# Nanobody design against a CobE/GbiG C-terminal domain protein

The target is a CobE/GbiG C-terminal domain-containing protein from Acetobacteraceae, and the binder is a nanobody. Both chains are numbered sequentially from the first residue shown.

Target sequence: MIVGGLGCRLEASPEAMVEVVKQAIATWGLPHCFAVPPFRARHAAVQAVAQFFSLPVRTVDLLALASAQPRCLTHSERARITMGFGSIAEGCALAALGPQGRLLGARLAGEGVTCAFATRAGRVFSR

Starting nanobody: QVQLVETGGGLVQPGGSLKLSCAASGSISSFNSMGWYRQAPGKQRELVATMNSSGSTLSEDSVKGRFTISRDNAKNTVYLQMNSLKPEDTAVYYCNAVRADDSYERYWGQGTQVTVSS

Modelled complex:
């Protein structure tokens, strides 16, 4: 299962988000869903991605997003100050998969937009 | 190690059809996604169509409505049905598969030539 985490500024254009996701898909394959923070779930850029790719968008729990921050590869000081999280796209992708999530790479960035893909690191066999 | 083998390429007239096949050496249900890329001489490789393990698909705008990606899990094969072929579809077509469980792995086939010419 591959999850695409999305980050954007309030002024981000829908077209910029679709473009950065196209780059991510060309690099890492088609994801199963996107993941966003609750405060961006209705943003026009997020809605455009869901519509253009015909894939579901999930909101992530903010506590899970916070817990994922140490596992992120990149951080934005602006995002940390304005939204409380330094890594939105990477953090949302990891939060959607839980503690076993692993980034496929550092976020890709466009104008006011970011995208990062993650997958589960593997199955845990405890029996 | 996974192997991908493409077949079905060839020479076809404009307006014609071809069906590409990509047979995998293992179960295709284990891949997170499979798809087709193409590369014309002197150009970068570009995505043509892709499908995830849930059956959702994405096709490039220039092939939408003409090309259809599908799969047969029993045969471990993914297909690209190409209709209404145009000279600009001339390229080497590559099968691609992504498995992202314990590690990220991306597999490519050897490519099959498609030539659309009168």
């Amino acid at each position: 299962m591959i999850v695409g985490g999305l980050g954007c500024r309030l002024e981000a254009s829908p077209e910029a988000m679709v473009e950065v996701v196209k780059q991510a898909i060309a690099t890492w394959g088609l994801p199963h869903c996107f993941a966003v923070p609750p405060f961006r779930a209705r943003h026009a850029a997020v809605q455009a991605v869901a519509q253009f790719f015909s894939l579901p968008v999930r909101t992530v729990d903010l506590l899970a997003l916070a817990s994922a921050q140490p596992r992120c590869l990149t951080h934005s000081e602006r995002a940390r100050i304005t939204m409380g999280f330094g890594s939105i796209a990477e953090g949302c992708a990891l939060a959607a998969l839980g503690p076993q999530g692993r980034l496929l790479g550092a976020r890709l960035a466009g104008e006011g937009v970011t995208c990062a893909f993650a997958t589960r690191a593997g199955r845990v066999f405890s029996r | 190690q996974v192997q991908l083998v493409e077949t079905g390429g060839g020479l076809v007239q404009p307006g014609g059809s071809l069906k590409l096949s990509c047979a995998a050496s293992g179960s295709i249900s284990s891949f997170n996604s499979m798809g087709w890329y193409r590369q014309a001489p002197g150009k970068q490789r570009e995505l043509v169509a892709t499908m995830n393990s849930s059956g959702s698909t994405l096709s490039e705008d220039s092939v939408k409505g003409r090309f259809t990606i599908s799969r047969d899990n029993a045969k471990n094969t993914v297909y690209l049905q190409m209709n209404s072929l145009k000279p600009e579809d001339t390229a080497v077509y590559y099968c691609n598969a992504v498995r992202a469980d314990d590690s990220y792995e991306r597999y490519w086939g050897q490519g099959t030539q498609v030539t659309v010419s009168s």

Every structure and binding effect described here is a computer prediction; none has been measured in the laboratory.

## T50I and D102Q

In the starting design, T50 in CDR2 packs against the target's L30, and D102 in CDR3 uses its backbone to hydrogen-bond the target's R102. The first design changes both. Per the model, binding after T50I and D102Q moves upward relative to the starting design, so both changes carry forward. I50 now covers the target's G29 as well as L30, while Q102 only grazes G122 and R123. The larger, greasier isoleucine probably suits L30, though the pair was tested together.

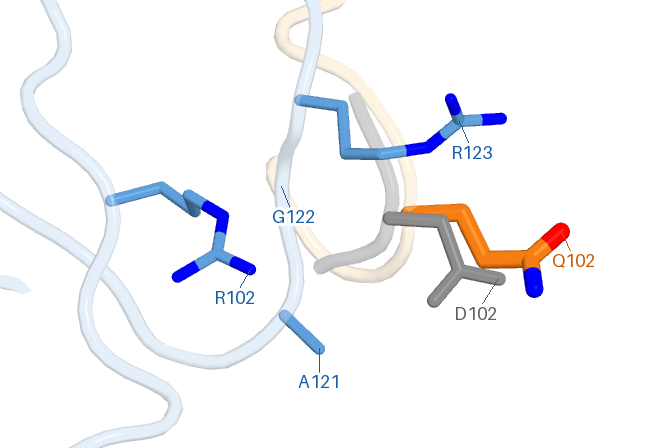
Close-up of D102Q near the target's R102, A121, G122 and R123, with the old side chain gray, the new one orange and the target's residues blue. Each close-up shows one of several predicted models, with close polar atoms joined by dashes; the description keeps to bonds found in a majority of the models.

## N52I and S53N

N52 in CDR2 packs on the target's L30 and H32, and its side chain hydrogen-bonds the backbone of P31. Its neighbor S53 hydrogen-bonds H32. This design changes both. Here N52I with S53N is predicted to lower binding sharply, and the incumbent stays. The model finds no reliable placement for the variant, so there are no new contacts to read. One likely factor is that isoleucine's side chain cannot hydrogen-bond P31.

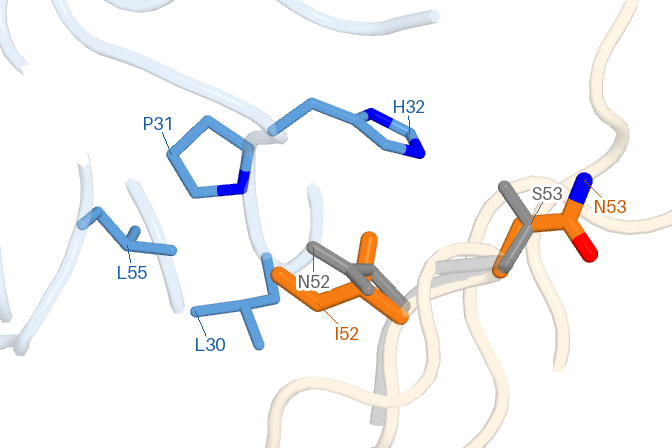
Close-up of N52I and S53N, the variant laid onto the earlier design's pose, with the target's L30, P31, H32 and L55.

## N52L and S103G

The same N52 becomes leucine, and S103 in CDR3, which has no lasting contact with the target, becomes glycine. In the N52L and S103G variant, predicted recognition of the target is much poorer, and neither change is kept. Again the pose cannot be trusted. Leucine, like isoleucine, lacks a side-chain group to hydrogen-bond P31, which may be part of the problem; the share due to S103G is unknown.

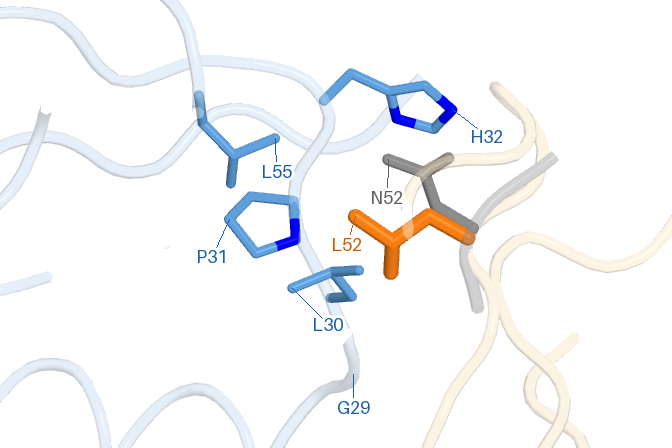
Close-up of N52L, the variant laid onto the earlier design's pose, with the target's G29, L30, P31, H32 and L55.

## Q102G and Y104F

In the incumbent, Q102 makes only slight contact with the target's G122 and R123. Y104, also in CDR3, packs on W28 and L104 of the target, and its side chain hydrogen-bonds the backbone of T27. Against the target, the Q102G and Y104F variant is predicted to perform better than the incumbent, and it takes over. F104 gives up the hydrogen bond but keeps its packing on W28 and L104. Elsewhere, the S33 side chain gains a hydrogen bond to the backbone of L30, while Y37 loses one to A26 and D61 loses its salt bridge with K22. The aromatic ring at 104 seems to matter more than the hydroxyl.

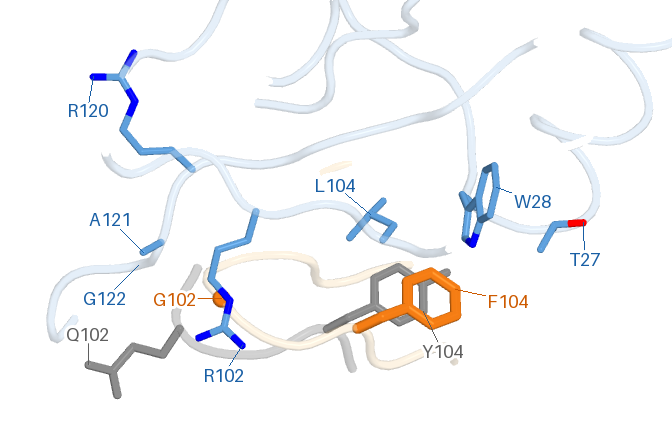
Close-up of Y104F and Q102G with the target's T27, W28, R102, L104, R120, A121 and G122.

## V98I and G102N

V98 in CDR3 packs on the target's W28, and G102 lightly brushes R102 and residues 119 to 122. Once V98I and G102N are adopted, the binder is predicted to bind the target more tightly, and both changes stay. N102 now hydrogen-bonds the target's R102 through its backbone, and the Y37 bond to A26 and the D61 salt bridge with K22 return. I98 actually touches W28 more lightly than V98 did, so the contacts do not show what isoleucine contributes.

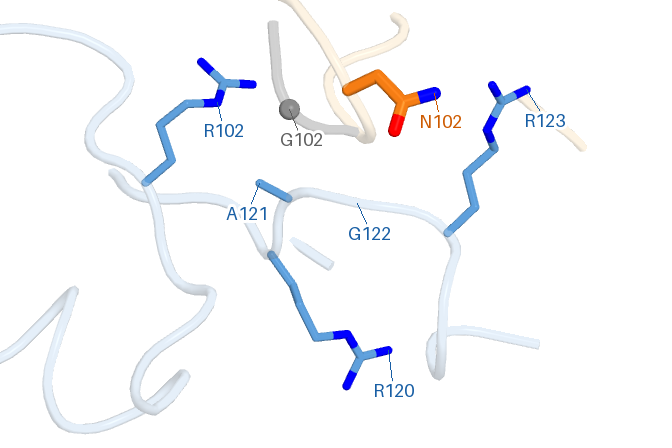
Close-up of G102N with the target's R102, R120, A121, G122 and R123.

## I98V and N102D

This design changes the same two positions, putting valine at 98 and aspartate at 102. With I98V and N102D assessed together, the binder is predicted to underperform the incumbent by a wide margin, so I98 and N102 remain. V98 packs on W28 again, but D102 has only slight contact with the target's R102, R123 and V124. I50 also loses G29, and D61 loses K22. An acid near two arginines might be expected to help, so the contacts only partly explain this result.

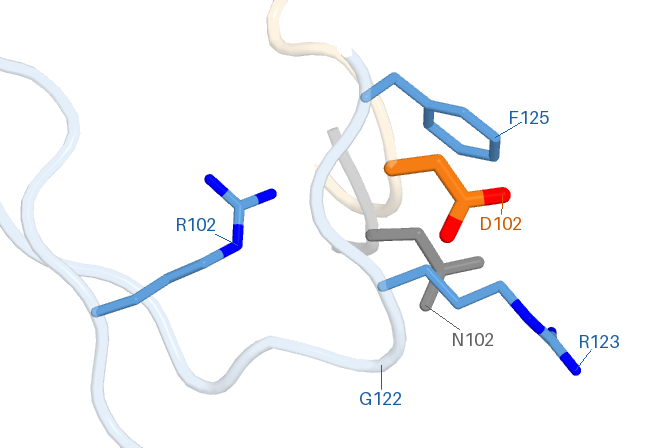
Close-up of N102D with the target's R102, G122, R123 and F125.

## I98N and A100W

I98 lies lightly against the target's W28 and G29. A100 packs on T119 and hydrogen-bonds it through its backbone. Per the model, binding after I98N and A100W, relative to the incumbent, moves steeply downward, and both are dropped. The binder shifts: W100 packs on the target's M83 and G84, N98 merely grazes T82, and the hydrogen bonds from Y37 and N102 are lost. Tryptophan is probably too bulky for the place where alanine sat.

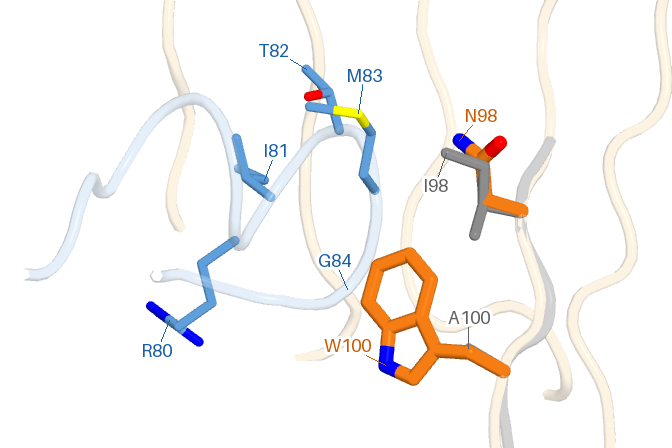
Close-up of A100W and I98N, the old binder laid onto the new pose, with the target's R80, I81, T82, M83 and G84.

## S33F and I50P

The S33 side chain, in CDR1, hydrogen-bonds the backbone of the target's L30, while I50 packs on G29 and L30. Here S33F with I50P is predicted to lower binding greatly, leaving the incumbent in place. No dependable pose emerges. Phenylalanine cannot replace serine's side-chain hydrogen bond, which may contribute.

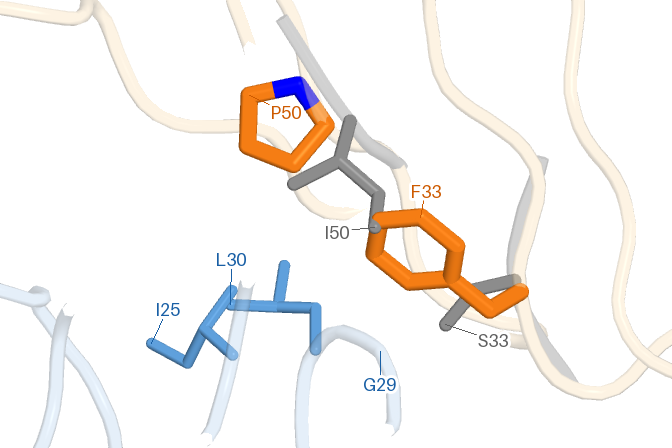
Close-up of S33F and I50P, the variant laid onto the earlier design's pose, with the target's I25, G29 and L30.

## F104L and R106K

F104 packs on the target's W28, and the R106 side chain hydrogen-bonds the backbones of A26 and T27. In the F104L and R106K variant, predicted recognition of the target is poorer, and the incumbent holds. L104 only skims T27 and W28, K106 keeps the bond to T27 alone, and Y37 loses its bond to A26. Leucine has no aromatic ring to set against W28, a plausible part of the loss.

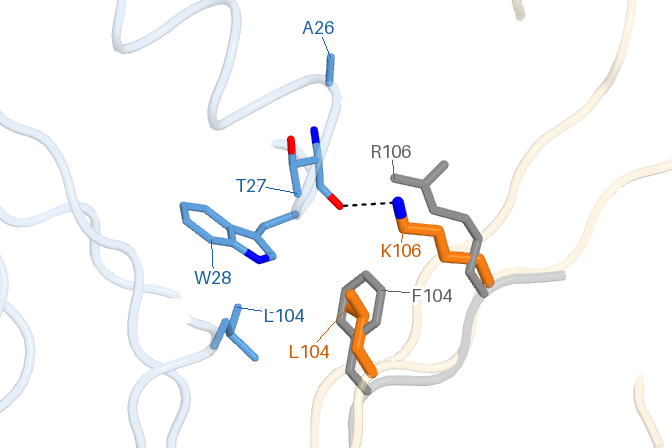
Close-up of R106K and F104L with the target's A26, T27, W28 and L104.

## S56G and F104M

S56 in CDR2 sits at the margin, lightly touching the target's L30 and L55, while F104 packs on W28. Against the target, the S56G and F104M variant is predicted to perform far worse than the incumbent, and neither change is kept. M104 still packs on W28, but the D61 salt bridge with K22 and the N102 backbone bond to R102 disappear. Methionine, too, lacks an aromatic ring, though its retained packing leaves much of the drop unexplained.

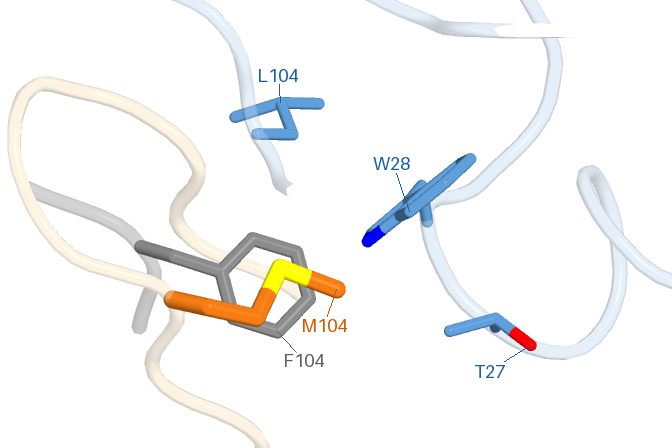
Close-up of F104M with the target's T27, W28 and L104.

## S33N and S56A

S33 holds the backbone of the target's L30, and S56 lightly touches L30 and L55. Once S33N and S56A are adopted, the binder is predicted to bind the target more loosely, so both serines stay. N33 keeps the hydrogen bond and adds packing on G29 and L30, and F104 gains I2 and L104. The one listed loss is the A100 backbone bond to T119. These contacts do not clearly explain the decline.

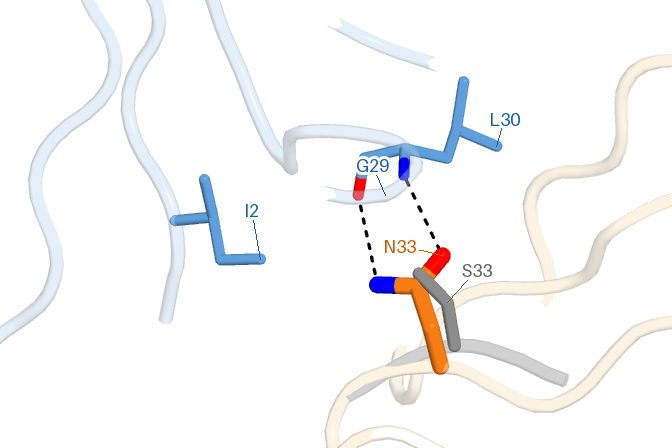
Close-up of S33N with the target's I2, G29 and L30.

## I50T and A100Q

I50 packs on the target's G29 and L30, and A100 packs on T119 while hydrogen-bonding it through its backbone. With I50T and A100Q assessed together, the binder is predicted to fall far short of the incumbent, which is retained. The model offers no trustworthy pose. Threonine gives L30 a smaller, more polar partner than isoleucine, a possible part of the cause.

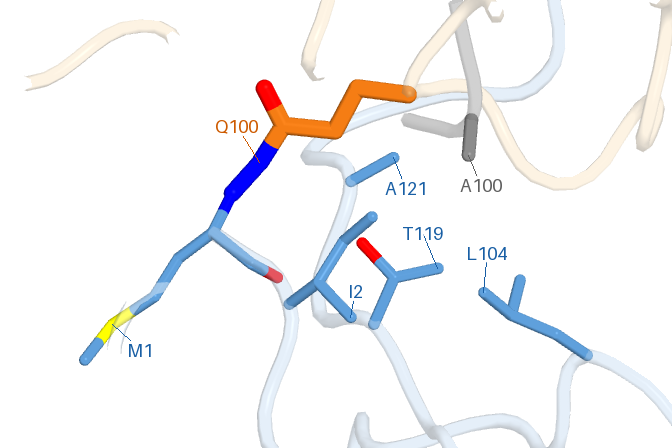
Close-up of A100Q with the target's M1, I2, L104, T119 and A121.

## L58Y and D101G

L58 in CDR2 packs on the target's I25 and F53, and D101 in CDR3 lightly touches M1 and residues 119 to 122. Per the model, binding after L58Y and D101G, relative to the incumbent, moves upward, and both changes carry forward. Y58 packs on L30 and F53, G101 keeps only light contacts, and F104 regains L104. Tyrosine's larger aromatic surface plausibly suits F53, although D101G may share the credit.

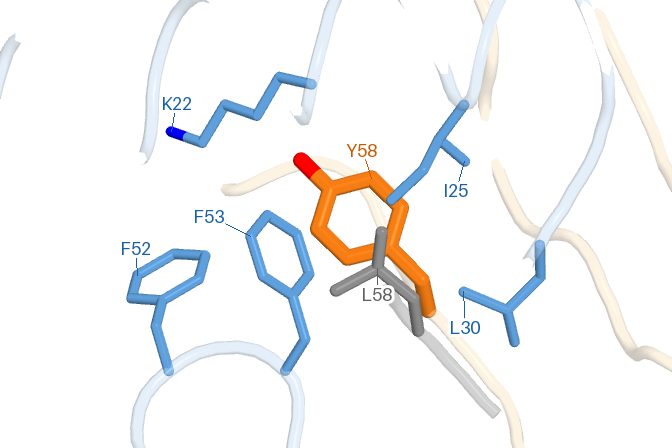
Close-up of L58Y with the target's K22, I25, L30, F52 and F53.

## I50E and G101Y

I50 still covers the target's G29 and L30, and G101 brushes R102 and residues 119 to 122. Here I50E with G101Y is predicted to lower binding severely, and the incumbent remains. The pose shifts, neither new residue makes a lasting contact, and S33 loses its bond to L30. A charged glutamate is a poor match for greasy L30, which may help explain the move.

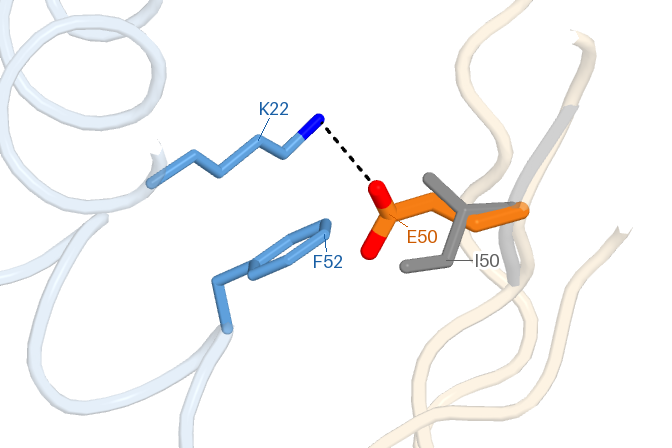
Close-up of I50E, the old binder laid onto the new pose, with the target's K22 and F52.

## T57N and Y58D

T57 grazes the target's L30, while Y58 packs on L30 and F53. In the T57N and Y58D variant, predicted recognition of the target is much poorer, and both changes are discarded. The binder adopts a different pose, in which D58 packs on M1 and its side chain hydrogen-bonds M1's backbone, while N57 has no steady contact. Small, charged aspartate cannot supply tyrosine's aromatic packing, a likely contributor.

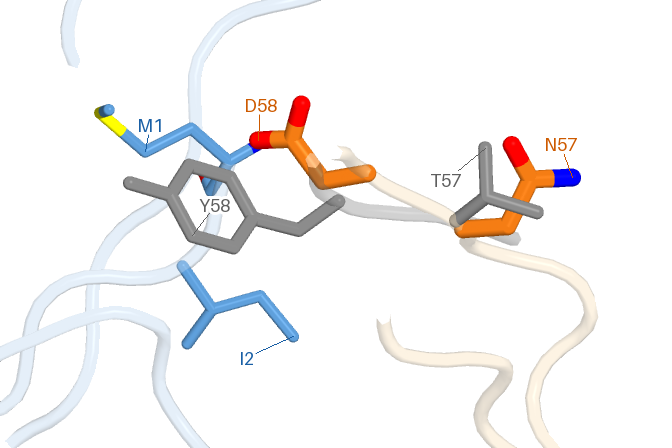
Close-up of Y58D and T57N, the old binder laid onto the new pose, with the target's M1 and I2.

## S33Q and N52P

S33 hydrogen-bonds the backbone of the target's L30; N52 does the same to P31 and packs on L30 and H32. Against the target, the S33Q and N52P variant is predicted to perform far worse than the incumbent, so neither change is adopted. Q33 keeps the bond to L30 and adds packing, but P52 retains only L30. The pose shifts, and S53 loses H32. Proline's side chain cannot make asparagine's hydrogen bond, which fits the earlier N52 results.

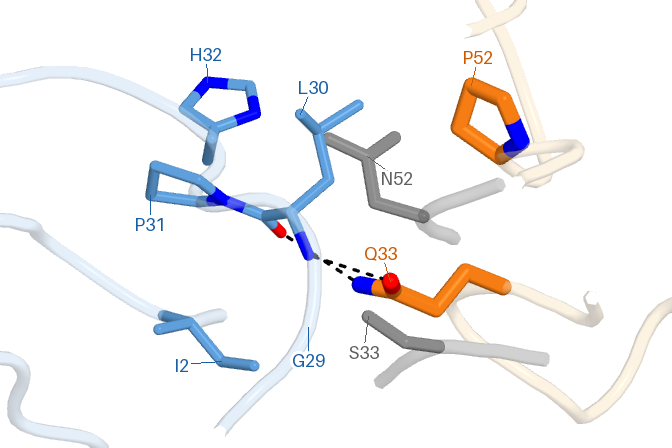
Close-up of S33Q and N52P with the target's I2, G29, L30, P31 and H32.

## S56L and F104T

S56 lightly touches the target's L30 and L55, and F104 packs on W28 and L104. Once S56L and F104T are adopted, the binder is predicted to bind the target far more loosely, and the incumbent stands. L56 packs on L55, but T104 barely reaches L104 and no longer meets W28. The A100 bond to T119 and the N102 bond to G122 also go. Threonine is probably too small to fill phenylalanine's place.

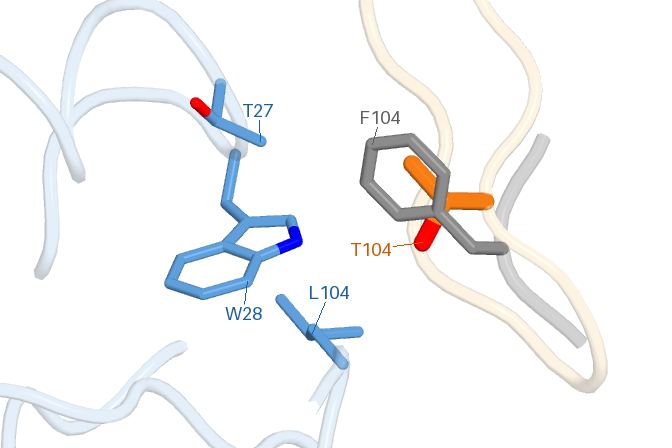
Close-up of F104T with the target's T27, W28 and L104.

## A100R and R106Y

A100 packs on the target's L104 and T119, with a backbone hydrogen bond to T119. The R106 side chain bonds the backbones of A26 and T27. With A100R and R106Y assessed together, the binder is predicted to underperform the incumbent badly, and both are rejected. R100 packs on R102, L104 and T119 but loses the backbone bond, while Y106 keeps only T27. Placing R100 close to the target's R102 likely costs binding through like-charge repulsion.

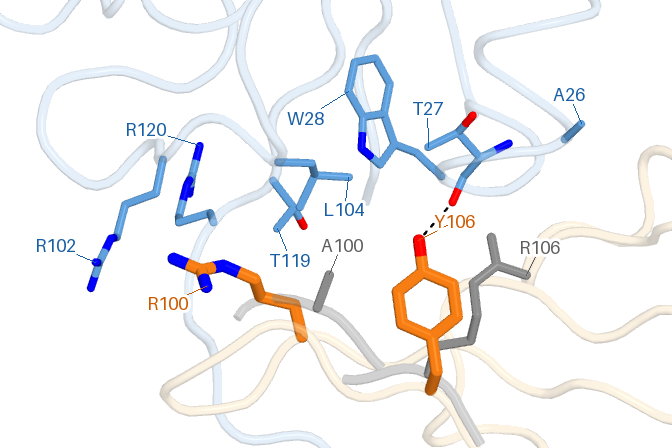
Close-up of A100R and R106Y with the target's A26, T27, W28, R102, L104, T119 and R120.

## The final design

The best design carries T50I, L58Y, V98I, D101G, D102N and Y104F, and is predicted to bind far better than the starting nanobody.

Final nanobody: QVQLVETGGGLVQPGGSLKLSCAASGSISSFNSMGWYRQAPGKQRELVAIMNSSGSTYSEDSVKGRFTISRDNAKNTVYLQMNSLKPEDTAVYYCNAIRAGNSFERYWGQGTQVTVSS

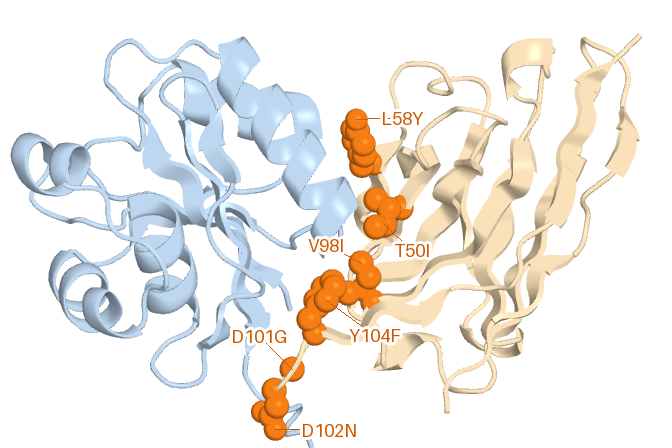
The whole final complex, target pale blue and binder pale orange, with the side chains that differ from the start shown as orange spheres.

## What this target wants from a binder

The predictions favor a greasy CDR2 surface over the target's L30 and F53. Position 50 favors isoleucine; threonine, proline and glutamate all sat in weaker designs. Position 58 favors tyrosine over leucine, and aspartate did poorly. Between them, N52 should keep its side-chain bond to P31's backbone: isoleucine, leucine and proline all accompanied large predicted losses.

In CDR3, position 104 favors an aromatic ring against W28 and L104, with phenylalanine ahead of tyrosine, and leucine, methionine and threonine behind. A100 is best left small, since tryptophan, glutamine and arginine all came with large losses. R106 is best kept for its bonds to A26 and T27. Asparagine is favored at 102 and isoleucine at 98, though the contacts explain neither preference well. Glycine at 101 is favored over aspartate and tyrosine.

S33 is also best kept, as is S56, though the evidence at 56 is weaker because its changes always came with another. That caution applies throughout: changes were made in pairs, so each preference for a single residue is an inference. What the predictions most consistently disfavor is charge or lost bulk in the greasy CDR2 patch, loss of the ring at 104, and bulk at 100.